Researcher: How does a small helical protein cover a surface where nonpolar side chains sit among acidic groups and exposed backbone? Burying the first is favorable, but the others lose contact with water and need new partners. That is the problem at this site, which spans strands, loops and a helix of a HicB-like antitoxin from an Oxalobacteraceae toxin-antitoxin system.

The target sequence is: MYYPLYVWKDSGSAYGATFPDLPGVNTAADEIEDLPAMAQEAVECMYDGEDSMPPASPIEHWKDSKDYQSGFWMLIDINLAQIPRKNHRTT

The starting minibinder, 66 residues long, is: PSVAEVVKYYIDQGDYKSAIKHALKELNKFPKKVQKLILRVAKKIKDEKVAAKVLFMIVKEPESQQ

Modeller: All structures and outcomes here are computed, and none has been checked by experiment. Each design makes one replacement in the template, meaning the best design so far, and is compared with it.

Researcher: In the binder's fourth helix, Lys53 lies against target Trp8 and forms a salt bridge with Asp10. What does Lys53Tyr do?

Modeller: It is predicted to be harmless, with no gain, so the template keeps lysine. Tyrosine retains the Trp8 contact but loses the salt bridge, while binder Asp47 gains a backbone hydrogen bond to target Asp30. The charge pair seems dispensable, or its loss is offset.

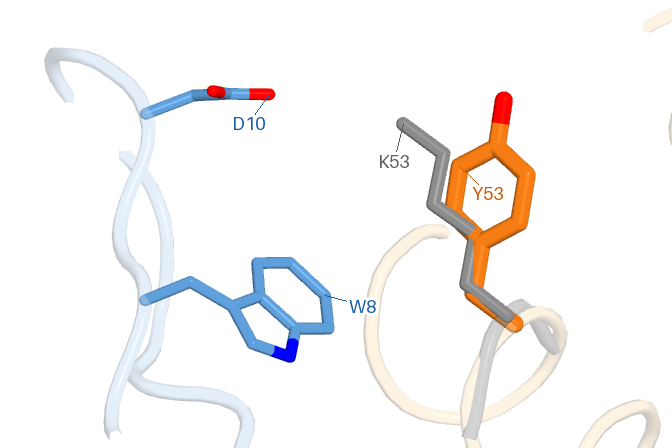
Lys53Tyr beside target Trp8 and Asp10, with the old side chain gray, the new one orange and target residues blue. Here and below, any dashes link polar atoms that lie close in one sampled model; the text follows the consensus of the predictions, so the two can differ.

Researcher: Binder Asp47, in the loop between the third and fourth helices, touches target Ala14 and hydrogen-bonds to its backbone. How does Asp47Trp fare?

Modeller: The modelled interaction gets weaker, and aspartate stays. Tryptophan spreads over target Gly12, Ser13 and Ala14 without making that hydrogen bond. The broader contact probably fails to repay the lost polar one.

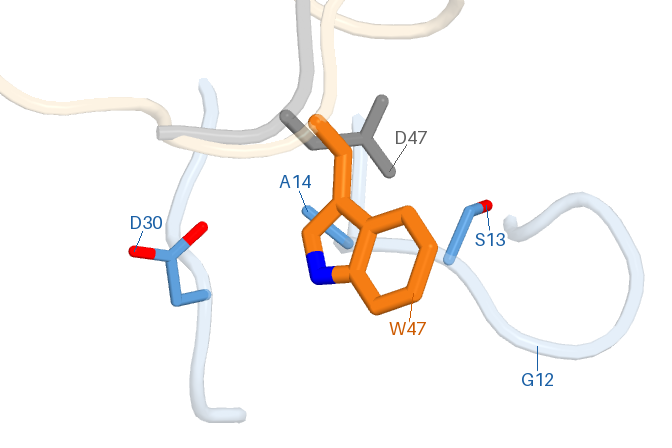
Asp47Trp with target Gly12, Ser13, Ala14 and Asp30.

Researcher: Leu37, in the binder's third helix, rests on target Ala42 and Met46. What about Leu37Met?

Modeller: Predicted binding is about the same, so leucine remains. Methionine meets target Val25, Cys45 and Met46. Binder Val34 leaves Met46, and binder Lys46 gains contact with target Asp30. This patch appears to accept either nonpolar side chain.

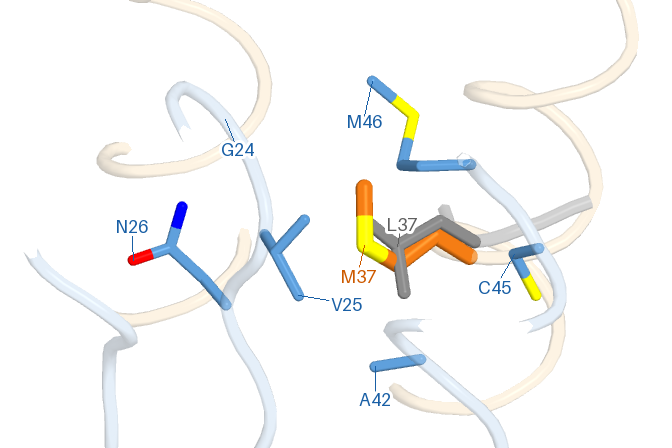
Leu37Met among target Val25, Ala42, Cys45 and Met46.

Researcher: Binder Val54, in the fourth helix, sits against the target's strand residues Asn26 and Thr27. What follows from Val54Tyr?

Modeller: It is predicted to impair binding severely and is dropped. The binder can no longer be placed reliably, so there are no new contacts to describe. A plausible inference is that the ring needs more room than the strand leaves.

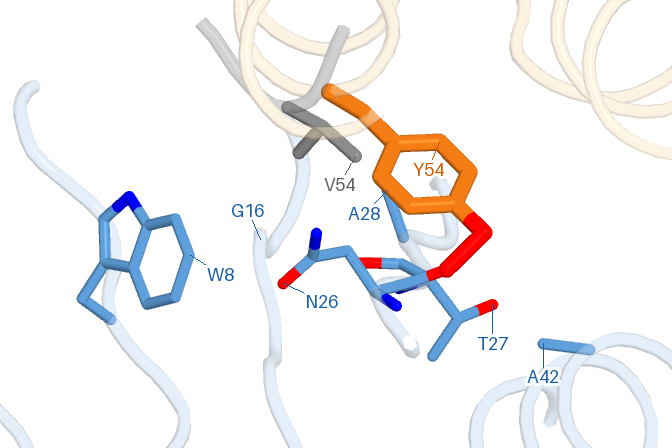
Val54Tyr near target Trp8, Asn26, Thr27 and Ala28.

Researcher: Arg40, in the binder's third helix, touches target Glu41 and forms a salt bridge with it. What happens with Arg40Leu?

Modeller: The modelled interaction gets much stronger, and this design becomes the template. Leucine gives up the salt bridge and settles against Met38, Glu41 and Ala42 of the target helix. The binder's loop also gains contacts: Ile45 with target Met38, Lys46 with target Asp30, and a backbone hydrogen bond from Asp47 to Asp30. A compact nonpolar side chain probably fits this helix face better than a long charged one.

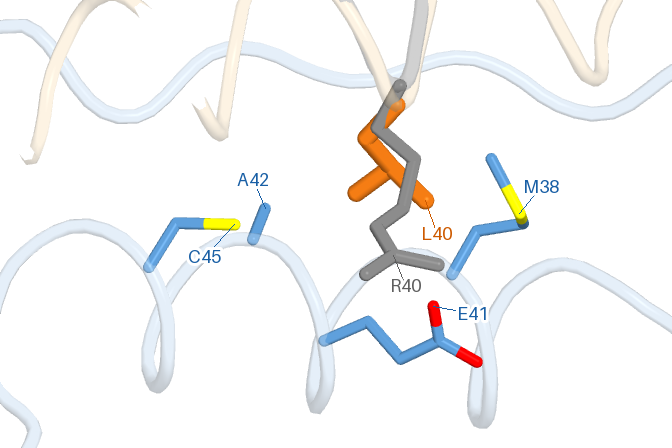
Arg40Leu with target Met38, Glu41, Ala42 and Cys45.

Researcher: In this template, Glu61 of the binder's fourth helix touches target Gly24. What does Glu61His do?

Modeller: The replacement is predicted to be very harmful, so glutamate stays. No dependable bound arrangement emerges, and the old contact alone does not explain so large an effect.

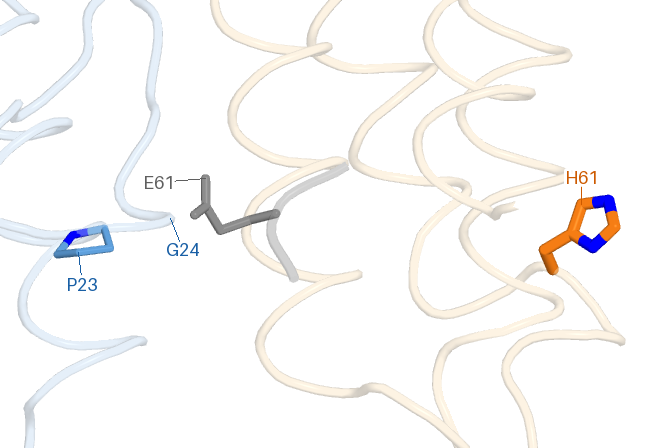
Glu61His laid onto the earlier design's pose, beside target Pro23 and Gly24.

Researcher: Binder Ile45, in the loop, touches target Ala28, Ala29 and Met38. How about Ile45Val?

Modeller: That is predicted to improve binding, and Val45 joins Leu40 in the template. Valine itself touches only Ala28, but binder Asp47 now reaches target Ser13, and binder Val50 reaches target Tyr15 and Ala28. Trimming a carbon while keeping the branched shape may let those neighbors sit closer.

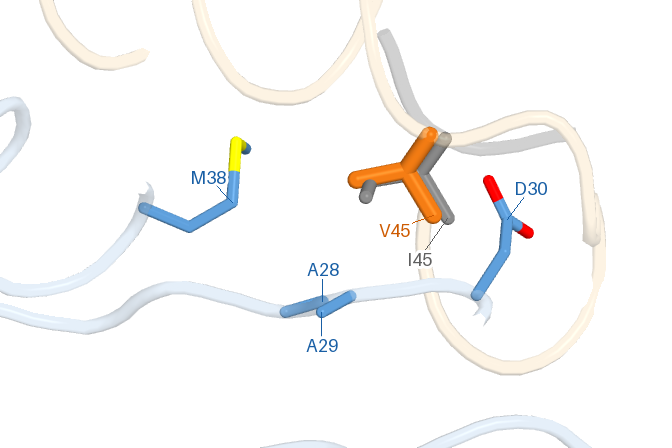
Ile45Val with target Ala28, Ala29, Asp30 and Met38.

Researcher: With Val45 in place, binder Glu61 still lies against target Gly24. How does Glu61His fare in this setting?

Modeller: Again the modelled interaction gets far weaker, and the template stands. Histidine only grazes Gly24. Binder Val34 loses target Met46, binder Leu40 loses target Met38, and binder Lys46 loses its backbone hydrogen bond to target Asp30. Such distant losses suggest a shift in how the whole binder sits.

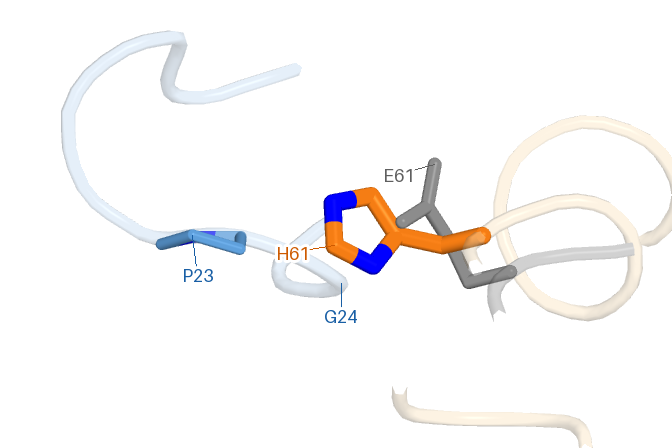
Glu61His beside target Pro23 and Gly24.

Researcher: And Glu61Ser, which puts a small polar residue at that same Gly24 contact?

Modeller: It too is predicted to impair binding greatly and is not kept. The binder's position becomes uncertain. Serine may be too short to reach the target loop, though length alone would not account for histidine.

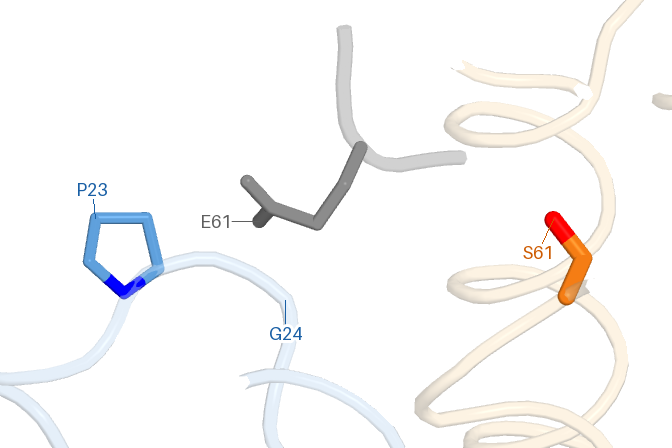
Glu61Ser laid onto the earlier design's pose, with target Pro23 and Gly24.

Researcher: Binder Ile58, in the fourth helix, leans on target Asn26. What comes of Ile58Met?

Modeller: The modelled interaction gets weaker, so isoleucine stays. Methionine still touches Asn26, leaving the difference unexplained by contacts. Its more flexible chain may fit the strand less snugly.

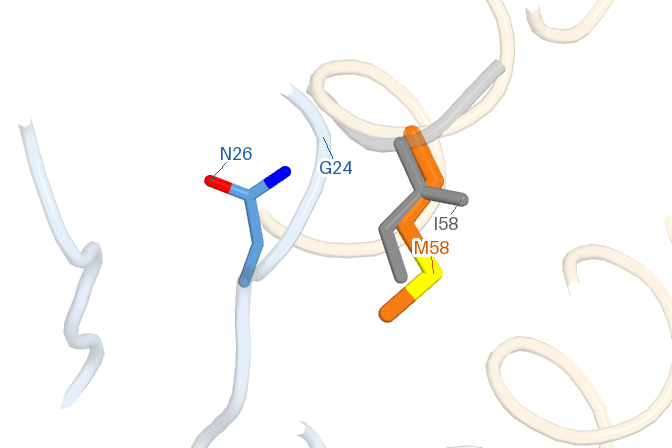
Ile58Met with target Gly24 and Asn26.

Researcher: Binder Asp47 now touches target Ser13 and Ala14, hydrogen-bonds to Ser13 and the Ala14 backbone, and uses its own backbone to bond to Asp30. What does Asp47Trp do here?

Modeller: It is predicted to be harmful here too and is set aside. Tryptophan keeps those interactions except the bond to the Ala14 backbone. Binder Val50 loses target Trp8, Tyr15 and Ala28, although binder Lys49 gains a salt bridge with target Asp10 and binder Glu63 reaches target Pro23. Both tryptophan designs lose the Ala14 bond, which suggests that it matters.

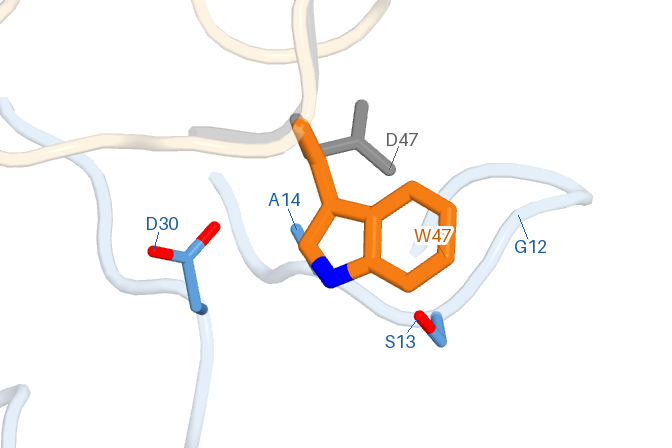
Asp47Trp beside target Gly12, Ser13, Ala14 and Asp30.

Researcher: Back at binder Ile58, against target Asn26, what is the effect of Ile58Tyr?

Modeller: Predicted binding falls sharply, and the template is unchanged. The complex is too uncertain to read contacts from. Together with methionine, this suggests that the position prefers a compact, branched side chain.

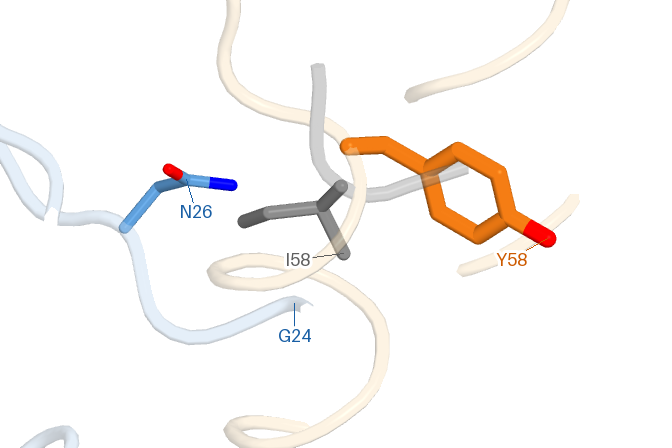
Ile58Tyr near target Gly24 and Asn26.

Researcher: Pro62, in the binder's fourth helix, makes no lasting contact with the target. What about Pro62Ala?

Modeller: The replacement is predicted to be helpful and is carried forward with Leu40 and Val45. Alanine makes no lasting contact either, but neighboring Glu61 now reaches target Pro23, while binder Val50 loses target Tyr15. Proline lacks the backbone NH used in helical hydrogen bonds, so alanine may steady this end of the helix.

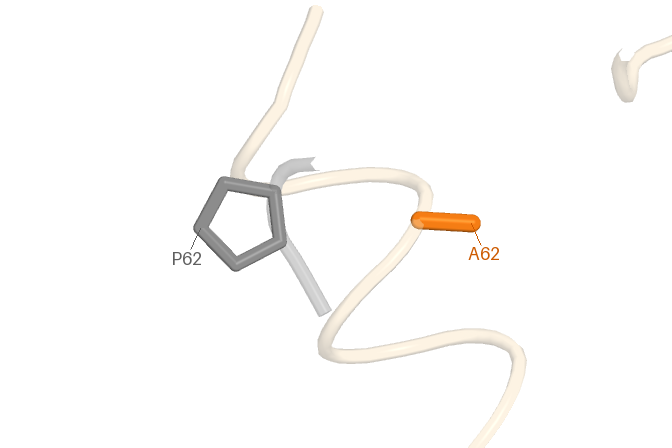
Pro62Ala, with the old binder laid onto the new pose and no target residue near enough to draw.

Researcher: Binder Glu61 now rests on target Pro23 and Gly24. How does Glu61Phe compare?

Modeller: It is predicted to be harmless but no better, so glutamate remains. Phenylalanine covers the same residues, and binder Val50 regains target Tyr15. Reaching this loop may matter more than charge. However, histidine and serine appear only alongside Pro62, so Ala62 could contribute to the tolerance.

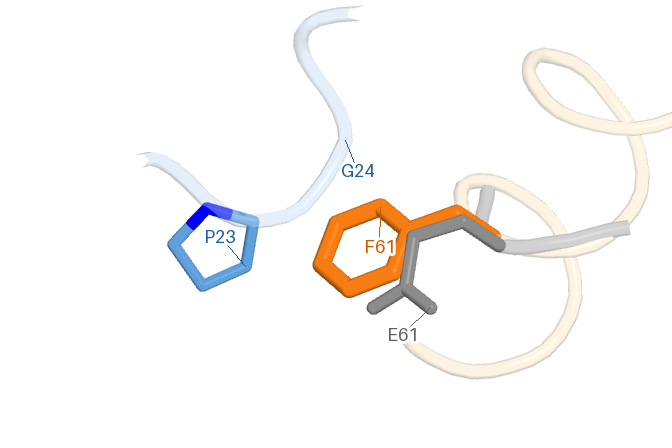
Glu61Phe with target Pro23 and Gly24.

Researcher: Binder Leu40 currently touches target Met38, Glu41, Ala42 and Cys45. What happens with Leu40Trp?

Modeller: The modelled interaction gets much weaker, and leucine is retained. Tryptophan touches only Met38 and Glu41. Binder Lys44 loses its salt bridge with Glu41, and binder Val50 and Val54 lose target Ala28 and Trp8, respectively. The large ring probably props the surfaces apart, so being nonpolar seems insufficient here.

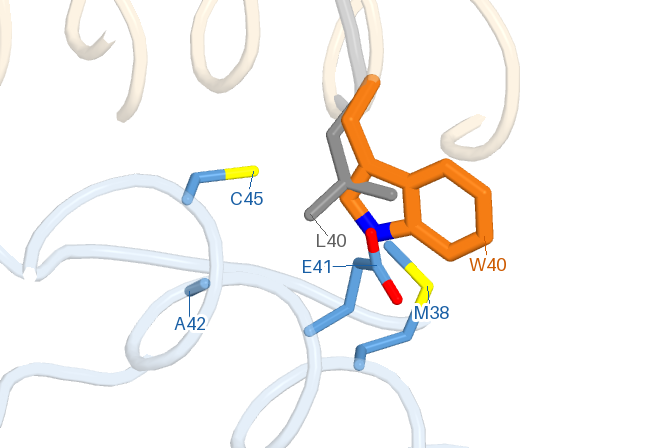
Leu40Trp among target Met38, Glu41, Ala42 and Cys45.

Researcher: Lys36, in the binder's third helix, lies against target Cys45. What does Lys36Arg change?

Modeller: Predicted binding holds about level, and lysine stays. Arginine keeps the contact and adds a hydrogen bond to the Cys45 backbone. That bond may do little more than replace one with water.

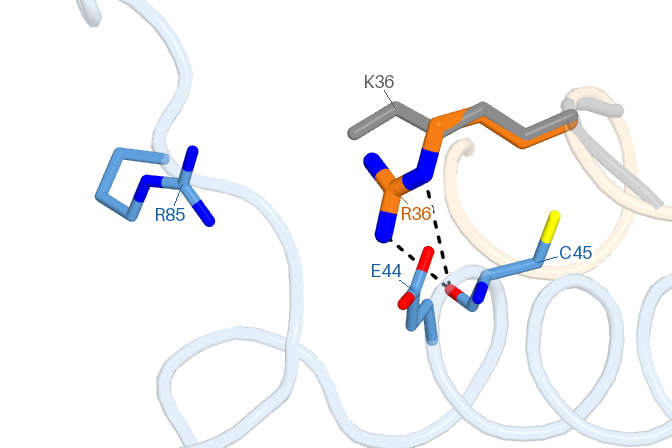
Lys36Arg near target Glu44, Cys45 and Arg85.

Researcher: Val45, in the binder's loop, touches target Ala28. What about Val45Ala?

Modeller: It is predicted to be very harmful, so valine stays. Alanine scarcely reaches Ala28, and binder Asp47 loses its backbone hydrogen bond to target Asp30. Where isoleucine seems a little too large, alanine seems too small to seat the loop.

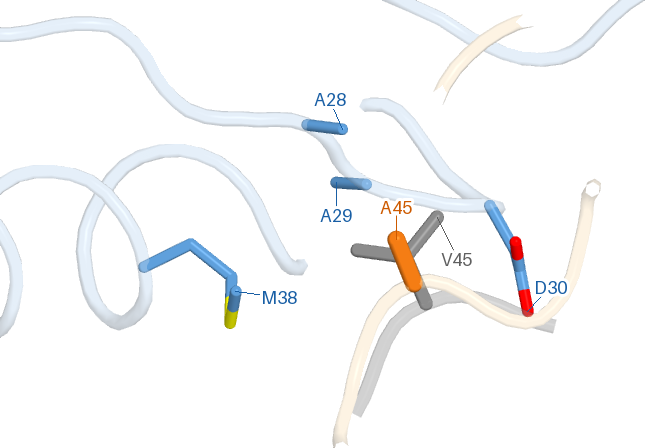
Val45Ala with target Ala28, Ala29, Asp30 and Met38.

Researcher: And Val45Lys, at that same contact with target Ala28?

Modeller: The modelled interaction gets far weaker, and the replacement is dropped. Lysine finds no stable partner. Binder Asp47 loses its backbone bond to target Asp30 and binder Val50 loses Ala28, though binder Lys49 gains a salt bridge with target Asp10. A long charged chain probably suits this small nonpolar spot poorly.

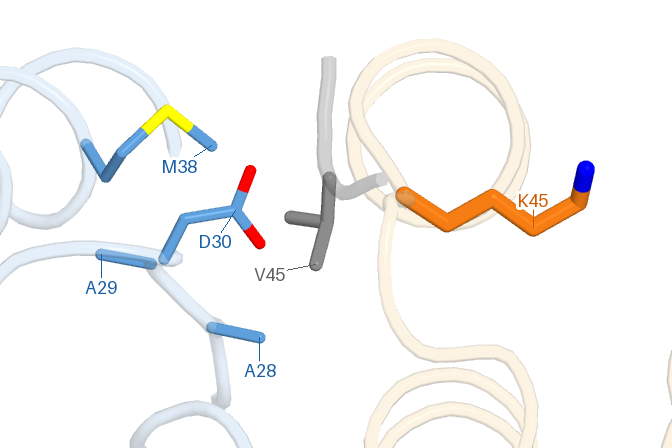
Val45Lys beside target Ala28, Ala29, Asp30 and Met38.

Researcher: Which design comes out best overall?

Modeller: The one carrying Arg40Leu, Ile45Val and Pro62Ala. It is predicted to bind far better than the start, and its interface is modelled with confidence.

Its sequence is: PSVAEVVKYYIDQGDYKSAIKHALKELNKFPKKVQKLILLVAKKVKDEKVAAKVLFMIVKEAESQQ

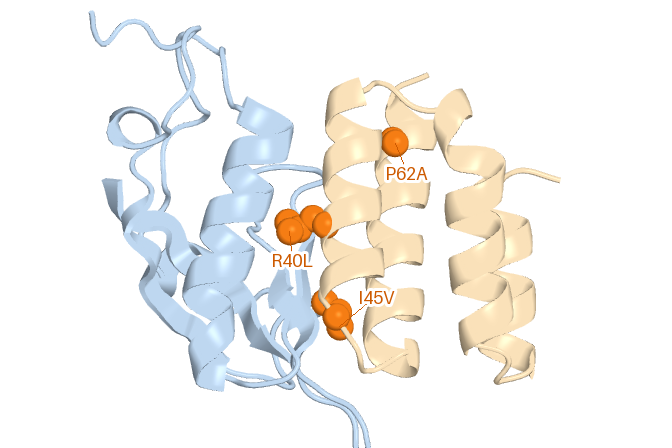
The whole final complex, with the target pale blue, the binder pale orange and the side chains that differ from the start as orange spheres.

Researcher: What does this target want from a binder?

Modeller: The predictions favor closely fitted nonpolar side chains: binder Leu40 against the target helix, Val45 on target Ala28, and Val54 and Ile58 along the strand around target Asn26. In the binder's loop they favor aspartate at 47, hydrogen-bonded to target Ser13 and Ala14, with the loop backbone bonded to target Asp30. Binder position 61 appears to need a side chain that stays against the target's Pro23 and Gly24 loop, as glutamate or phenylalanine does beside Ala62, and alanine is preferred to proline at 62. There is more latitude at binder positions 36, 37 and 53, which accept arginine, methionine and tyrosine, respectively, without gain.

The predictions argue against large rings at binder positions 40, 47, 54 and 58, arginine at 40, alanine or lysine at 45, methionine at 58, and histidine or serine at 61, at least beside Pro62. Overall, they favor a snug fit and intact loop hydrogen bonds over extra bulk or extra charge pairs.